Substitutions in a minibinder against an HPt domain-containing protein

The surface covered by this minibinder is a largely helical face of an HPt domain-containing protein from Alphaproteobacteria, where aliphatic side chains lie among arginines and other polar residues. The binder, 71 residues long, meets it mainly through its first helix. All structures and outcomes described here are model predictions, and none comes from an experiment.

Target sequence: MDDGGKSDVAYSEEDELADQFLDWTKEALVEMRQLVDALESTITRDMASIKELYDLSHNIKGLGASFDFELMTSIGASLCGYFKKLEGKEPVSKRALEAHVRAFEVVLSHKITGNGGDQGNALKLRLQAIIHEESAV

Starting binder sequence: SSVFPDPSDLAFELYLFLLARPGSLSPANYRYAGRRVEEIVSSGLTLEEAEEKARELMREIERLEREEAAQ

This is the structural model for those sequences.
């Protein structure tokens, strides 16, 4: 007559916080996807959209590593670094935004924890390559 | 229409596809898949050719996963 003795059914405070992070991130990515999909051209100077995208990605960067989602943090750092490099002086590339949102979506939907290994490293390099291609000013 | 119109963007999608396969392949098959992606990226293929190679690779990876899961 064993009940509750198996750890499989117990939730901890840490599990609850991780679930809240994932739920918040899901909502954040829905908004990021909507903002990017609403862009009508290959570039944007829409500061309201850029600020919201920055704020959402900055929060993912700040929280991801605390929940063993280091690759999420790295993608967030890449996008935030892109916005900071431009400093509002240059238009933002839709292609660069799309690549980062797509990467966030895959990592969340498959719950890819850690840094993603060799494939995660390749992803980060491709994001930087896309940023460089779009920043050829 | 596509947001990623050239072969390098398709390679990005292939890296994402591999990334979504957490531990379902042996280390040797994982390395094999990575080499195949690099070949597609570096081979100078047209977009249409690269897409065909990418679909073939994705089907092959899914087959390998099923074979490894069955044993």
């Amino acid at each position: 007559m064993d009940d509750g003795g198996k750890s499989d059914v117990a939730y901890s405070e840490e599990d609850e916080l991780a679930d809240q992070f994932l739920d918040w991130t899901k909502e954040a990515l829905v908004e990021m996807r909507q903002l990017v999909d609403a862009l009508e051209s290959t570039i944007t100077r829409d500061m309201a959209s850029i600020k919201e995208l920055y704020d959402l990605s900055h929060n993912i960067k700040g929280l991801g590593a605390s929940f063993d989602f280091e690759l999420m943090t790295s993608i967030g750092a890449s996008l935030c670094g892109y916005f900071k490099k431009l400093e509002g002086k240059e238009p933002v590339s839709k292609r660069a935004l799309e690549a980062h949102v797509r990467a966030f979506e895959v990592v969340l939907s498959h719950k890819i924890t850690g840094n993603g290994g060799d494939q995660g490293n390749a992803l980060k390099l491709r994001l930087q390559a896309i940023i460089h291609e779009e920043s050829a000013v | 229409s596509s947001v990623f119109p050239d072969p390098s963007d398709l390679a990005f999608e292939l890296y994402l596809f591999l990334l979504a396969r957490p531990g379902s392949l042996s280390p040797a098959n994982y390395r094999y898949a990575g080499r195949r992606v690099e070949e597609i990226v570096s081979s100078g293929l047209t977009l249409e050719e690269a897409e065909e190679k990418a679909r073939e690779l994705m089907r092959e990876i899914e087959r390998l996963e099923r074979e490894e899961a069955a044993q």

Each trial is compared with the parent sequence, meaning the best design up to that point. Substitutions are always in the binder.

Trial 1 combines L to D at position 16 with L to G at position 18, both in helix 1. L16 rests against target R102, A103, V106 and L123, and L18 against target Q119. The predicted effect is negative. The model cannot place the variant reliably, perhaps because nonpolar contact is lost and glycine destabilizes the helix.

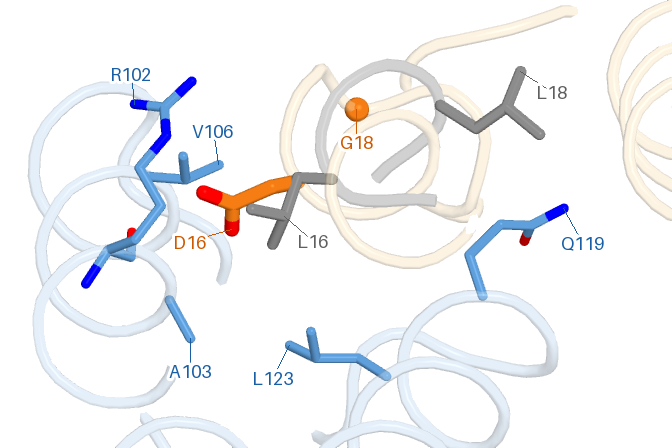
L to D at 16 and L to G at 18, overlaid on the parent pose near target R102, A103, V106, Q119 and L123, with old side chains gray, new ones orange and target residues blue. These views use one predicted model apiece and draw its polar contacts as dashes; the description keeps to bonds found in a majority of the models.

Trial 2 pairs L to Q at position 16 with L to D at position 19, where the leucine touches target L71, I112 and Q119. The variant underperforms in silico. No dependable binding geometry emerges; polar groups probably suit these leucine sites poorly, though their separate effects are unresolved.

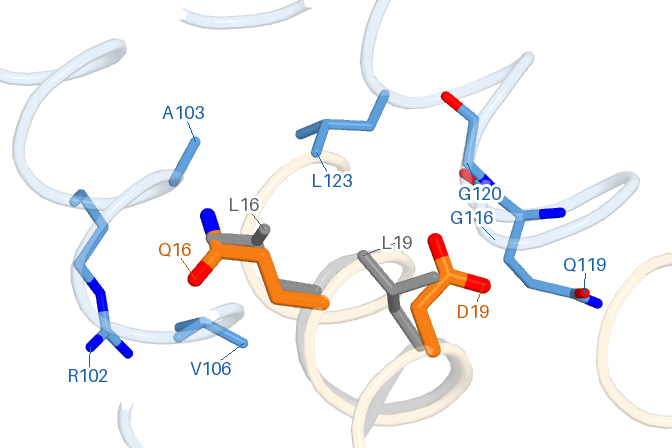
L to Q at 16 and L to D at 19, overlaid on the parent pose near target R102, V106, Q119 and L123.

Trial 3 makes Y to T at position 15, a helix 1 site lying against target A122 and R126. The modelled interaction gets much stronger, and the variant becomes the parent sequence. T15 keeps both contacts and adds target L123, suggesting that a smaller side chain lets the helix sit closer.

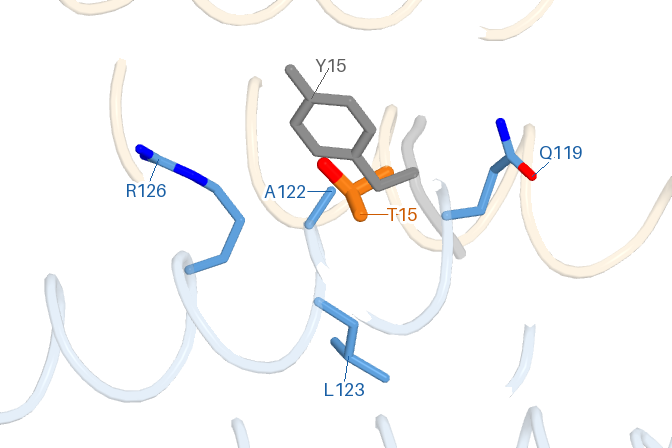
Y to T at 15, with target Q119, A122, L123 and R126.

Trial 4 introduces L to D at position 16 alone, replacing a side chain that now contacts target R102, V106 and L123. By the model, this variant is far less likely to bind. Its placement is uncertain, plausibly because a short carboxylate is costly to bury against valine and leucine, even with an arginine nearby.

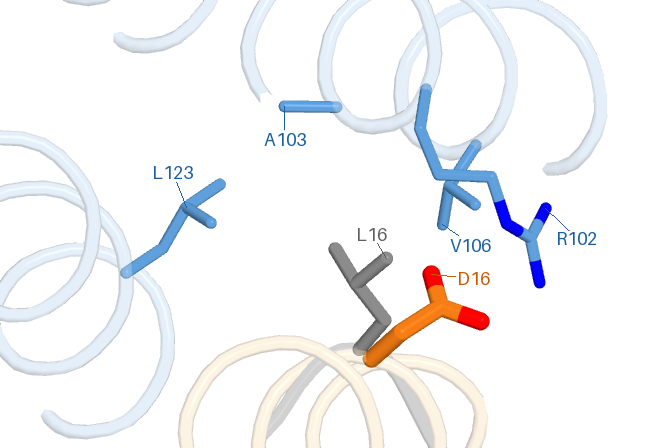
L to D at 16, overlaid on the parent pose near target R102, A103, V106 and L123.

Trial 5 alters helix 1 with D to Q at position 9 and A to H at position 20. D9 forms a salt bridge with target R95, and A20 touches target H110. The modelled interaction gets weaker. The binder docks differently, with Q9 hydrogen bonding to target Q119 through a backbone group and H20 against target R126. Either the lost charge pair or the added bulk could be responsible.

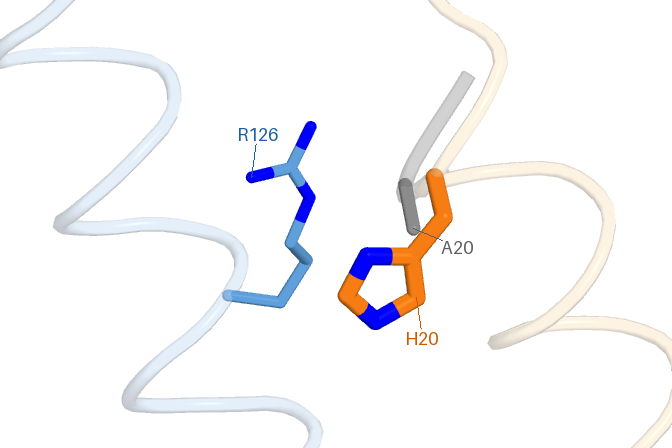
A to H at 20 beside target R126, with the parent binder overlaid on the new pose.

Trial 6 joins F to D at position 12 with L to Y at position 16. F12, a helical turn from L16, contacts target A99, R102, L123, L127 and I130. The predicted effect is strongly negative. The model settles on no reliable arrangement, which could reflect a charge on a nonpolar patch, crowding by tyrosine, or both.

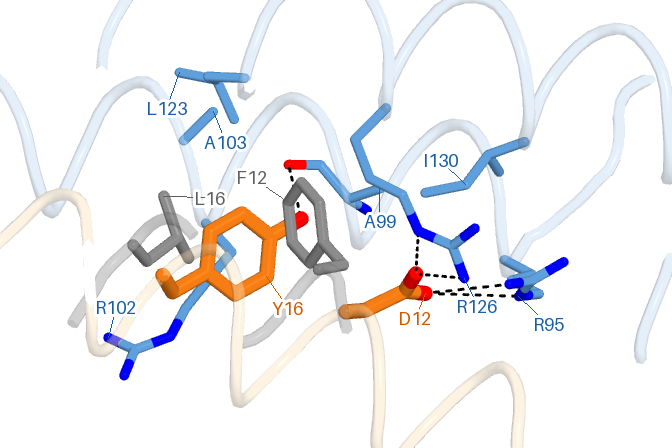
F to D at 12 and L to Y at 16, with target A99, R102, A103, L123 and I130.

Trial 7 makes D to S at position 6, in the loop before helix 1. D6 forms a salt bridge with target R95 but also lies near the negatively charged target E133. The variant outperforms the parent sequence in silico and replaces it. S6 only grazes R95, so relief of repulsion may outweigh the lost salt bridge.

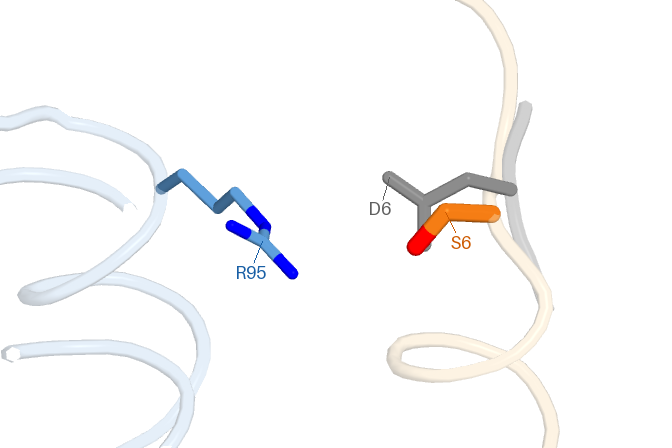
D to S at 6, with target R95.

Trial 8 tests L to K at position 19, where leucine meets target L71, I112 and Q119. The modelled interaction gets much weaker. The variant has no well-defined bound position, probably because lysine brings a charge to a site lined partly by aliphatic residues.

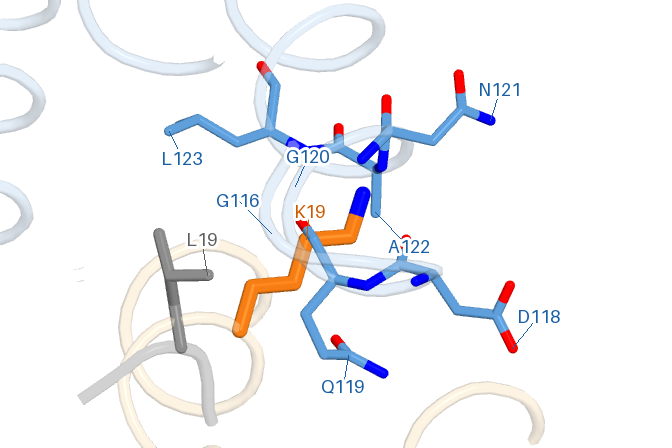
L to K at 19, overlaid on the parent pose near target G116, Q119, G120 and L123.

Trial 9 combines F to V at position 12 with P to R at position 22. F12 touches target A99, R102, L123, R126, L127 and I130, whereas P22, late in helix 1, has no consistent partner. The predicted effect is positive, and both substitutions are carried forward. V12 contacts target R126 and L127, and R22 brushes target G116 and G117. In the binder's loop, P5 now meets target R95, and S6 hydrogen bonds to target R95 and E133. Valine may let this end settle closer, or removing proline may help the helix; neither substitution can be credited alone.

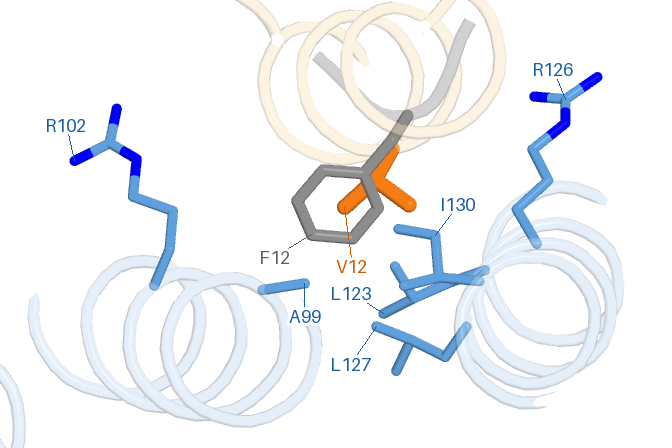
F to V at 12, with target A99, R102, L123, R126, L127 and I130.

Trial 10 makes Y to L at position 30, a helix 2 residue resting on target Q119. The predicted effect is neutral, and the parent sequence stays. L30 scarcely reaches Q119, binder R22 gains a hydrogen bond to the backbone of target G116, and binder D9 and V12 lose contact with target I130 and L127, respectively. These shifts may offset one another.

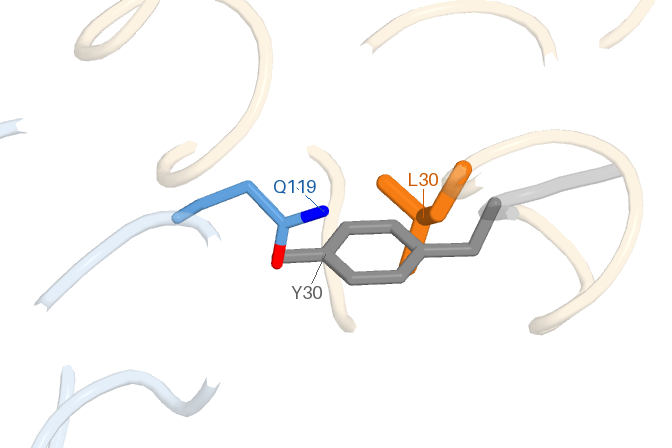
Y to L at 30, with target Q119.

Trial 11 pairs L to V at position 16 with A to K at position 20. L16 spans target R102, A103, V106 and L123, while A20 touches target H110. The variant underperforms by a wide margin in silico. V16 retains only V106, and K20 lies on V106 and H110, close to the positive charge of R102. Lost packing and repulsion are both plausible causes.

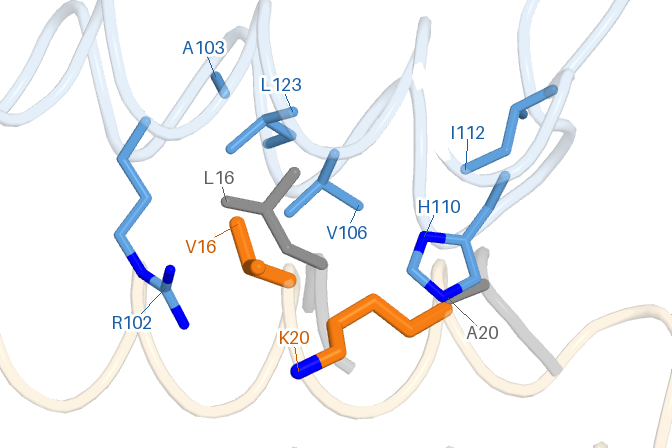
L to V at 16 and A to K at 20, with target R102, A103, V106, H110 and L123.

Trial 12 introduces S to E at position 8 of helix 1, where serine hydrogen bonds to target E133. The modelled interaction is essentially unchanged, and the substitution is not kept. E8 lies against target A129 and I130, which may compensate for bringing a like charge near E133.

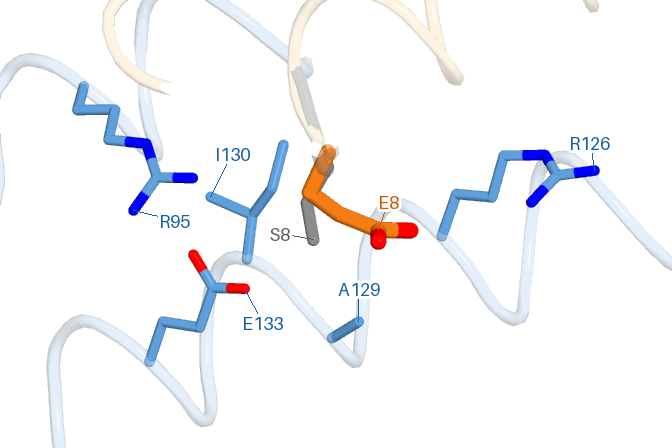
S to E at 8, with target A129, I130 and E133.

Trial 13 makes L to Y at position 19, whose leucine now nestles among target L71, I112, G116, Q119, G120 and L123. The model finds the variant much less likely to bind. Y19 adds a hydrogen bond to the G116 backbone but loses G120 and L123, and binder S6 loses its bond to target E133. The rigid ring probably fits poorly and shifts the binder.

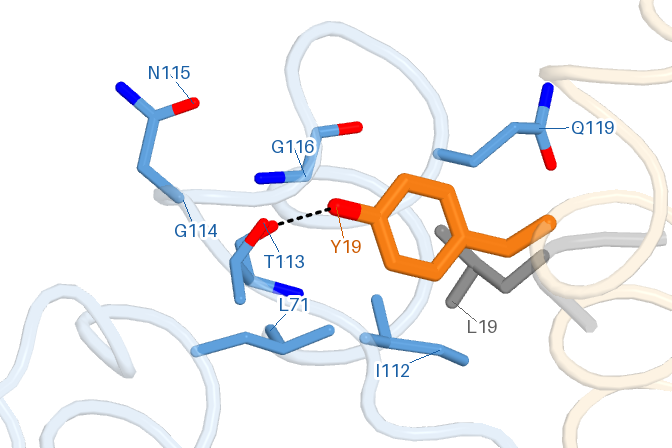
L to Y at 19, with target L71, I112, G116 and Q119.

Trial 14 tests T to V at position 15. T15 touches target Q119, A122 and L123 and hydrogen bonds to target R126. The variant performs about equally in silico, and threonine is retained. V15 keeps the packing without the hydrogen bond, implying that compact shape matters more here than the hydroxyl.

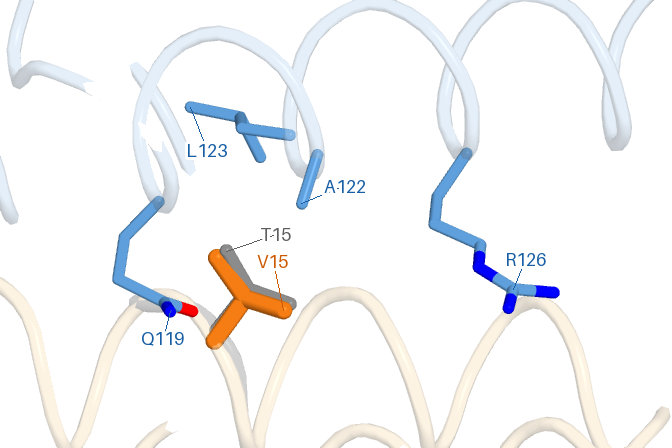
T to V at 15, with target Q119, A122, L123 and R126.

Trial 15 makes A to D at position 11, a helix 1 site touching target R126. The predicted effect is negligible, so the parent sequence stands. D11 rests on R126 without forming a salt bridge, which may be why its charge brings no benefit.

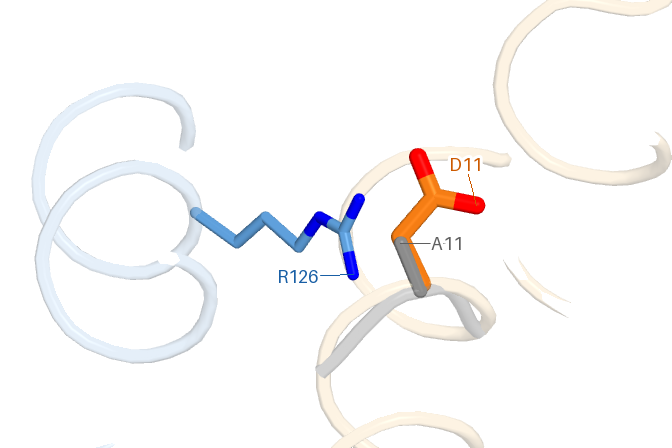
A to D at 11, with target R126.

Trial 16 introduces A to E at position 20, next to target H110. By the model, binding is about as likely as before, and alanine stays. E20 contacts target V106 and H110. The site evidently has room for a longer side chain, so length at this position alone is unlikely to explain trial 11.

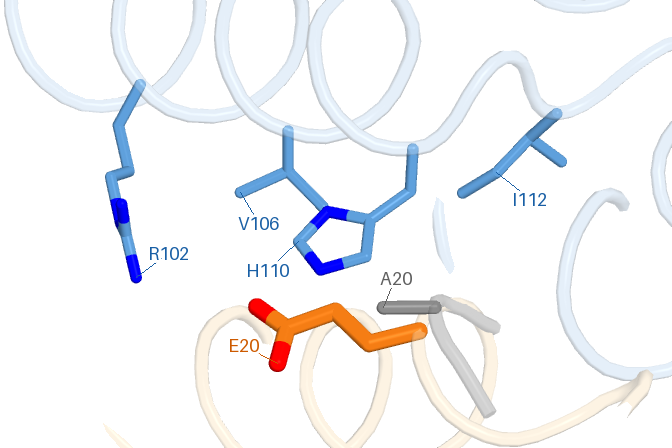
A to E at 20, with target R102, V106, H110 and I112.

The best design overall is that of trial 9, carrying D to S at position 6, F to V at position 12, Y to T at position 15 and P to R at position 22. It far outperforms the starting binder in silico, and its interface is predicted with confidence.

Final binder sequence: SSVFPSPSDLAVELTLFLLARRGSLSPANYRYAGRRVEEIVSSGLTLEEAEEKARELMREIERLEREEAAQ

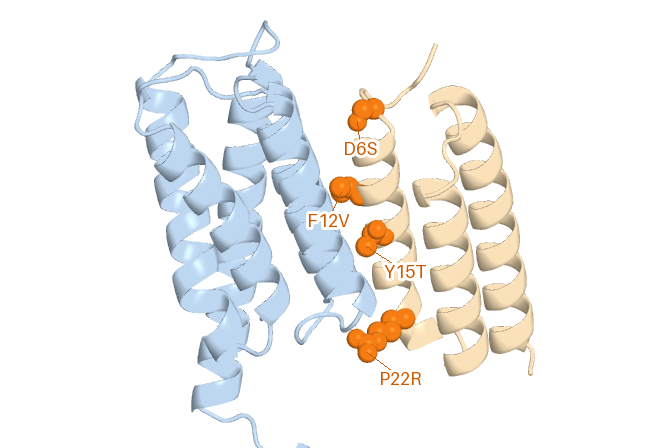
The final complex, with the target pale blue, the binder pale orange and side chains that differ from the start as orange spheres.

Against this target, the predictions favor a helix anchored by leucines at positions 16 and 19, the first on target R102, A103, V106 and L123 and the second reaching target L71 and I112. They favor a compact threonine or valine over tyrosine at position 15, and serine over aspartate at position 6, between target R95 and E133. Position 12 accepts a nonpolar side chain, although valine is assessed only together with arginine at position 22. Around this core, binder D9, E13 and E38 form modelled salt bridges with target R95, R102 and R126, respectively, whose individual contributions are untested. Positions 8, 11, 20 and 30 tolerate the single substitutions tried, without gain. The clearest things to avoid, by the model, are aspartate at position 16 and lysine or tyrosine at position 19; paired substitutions also caution against other replacements of these leucines and against aspartate at position 12.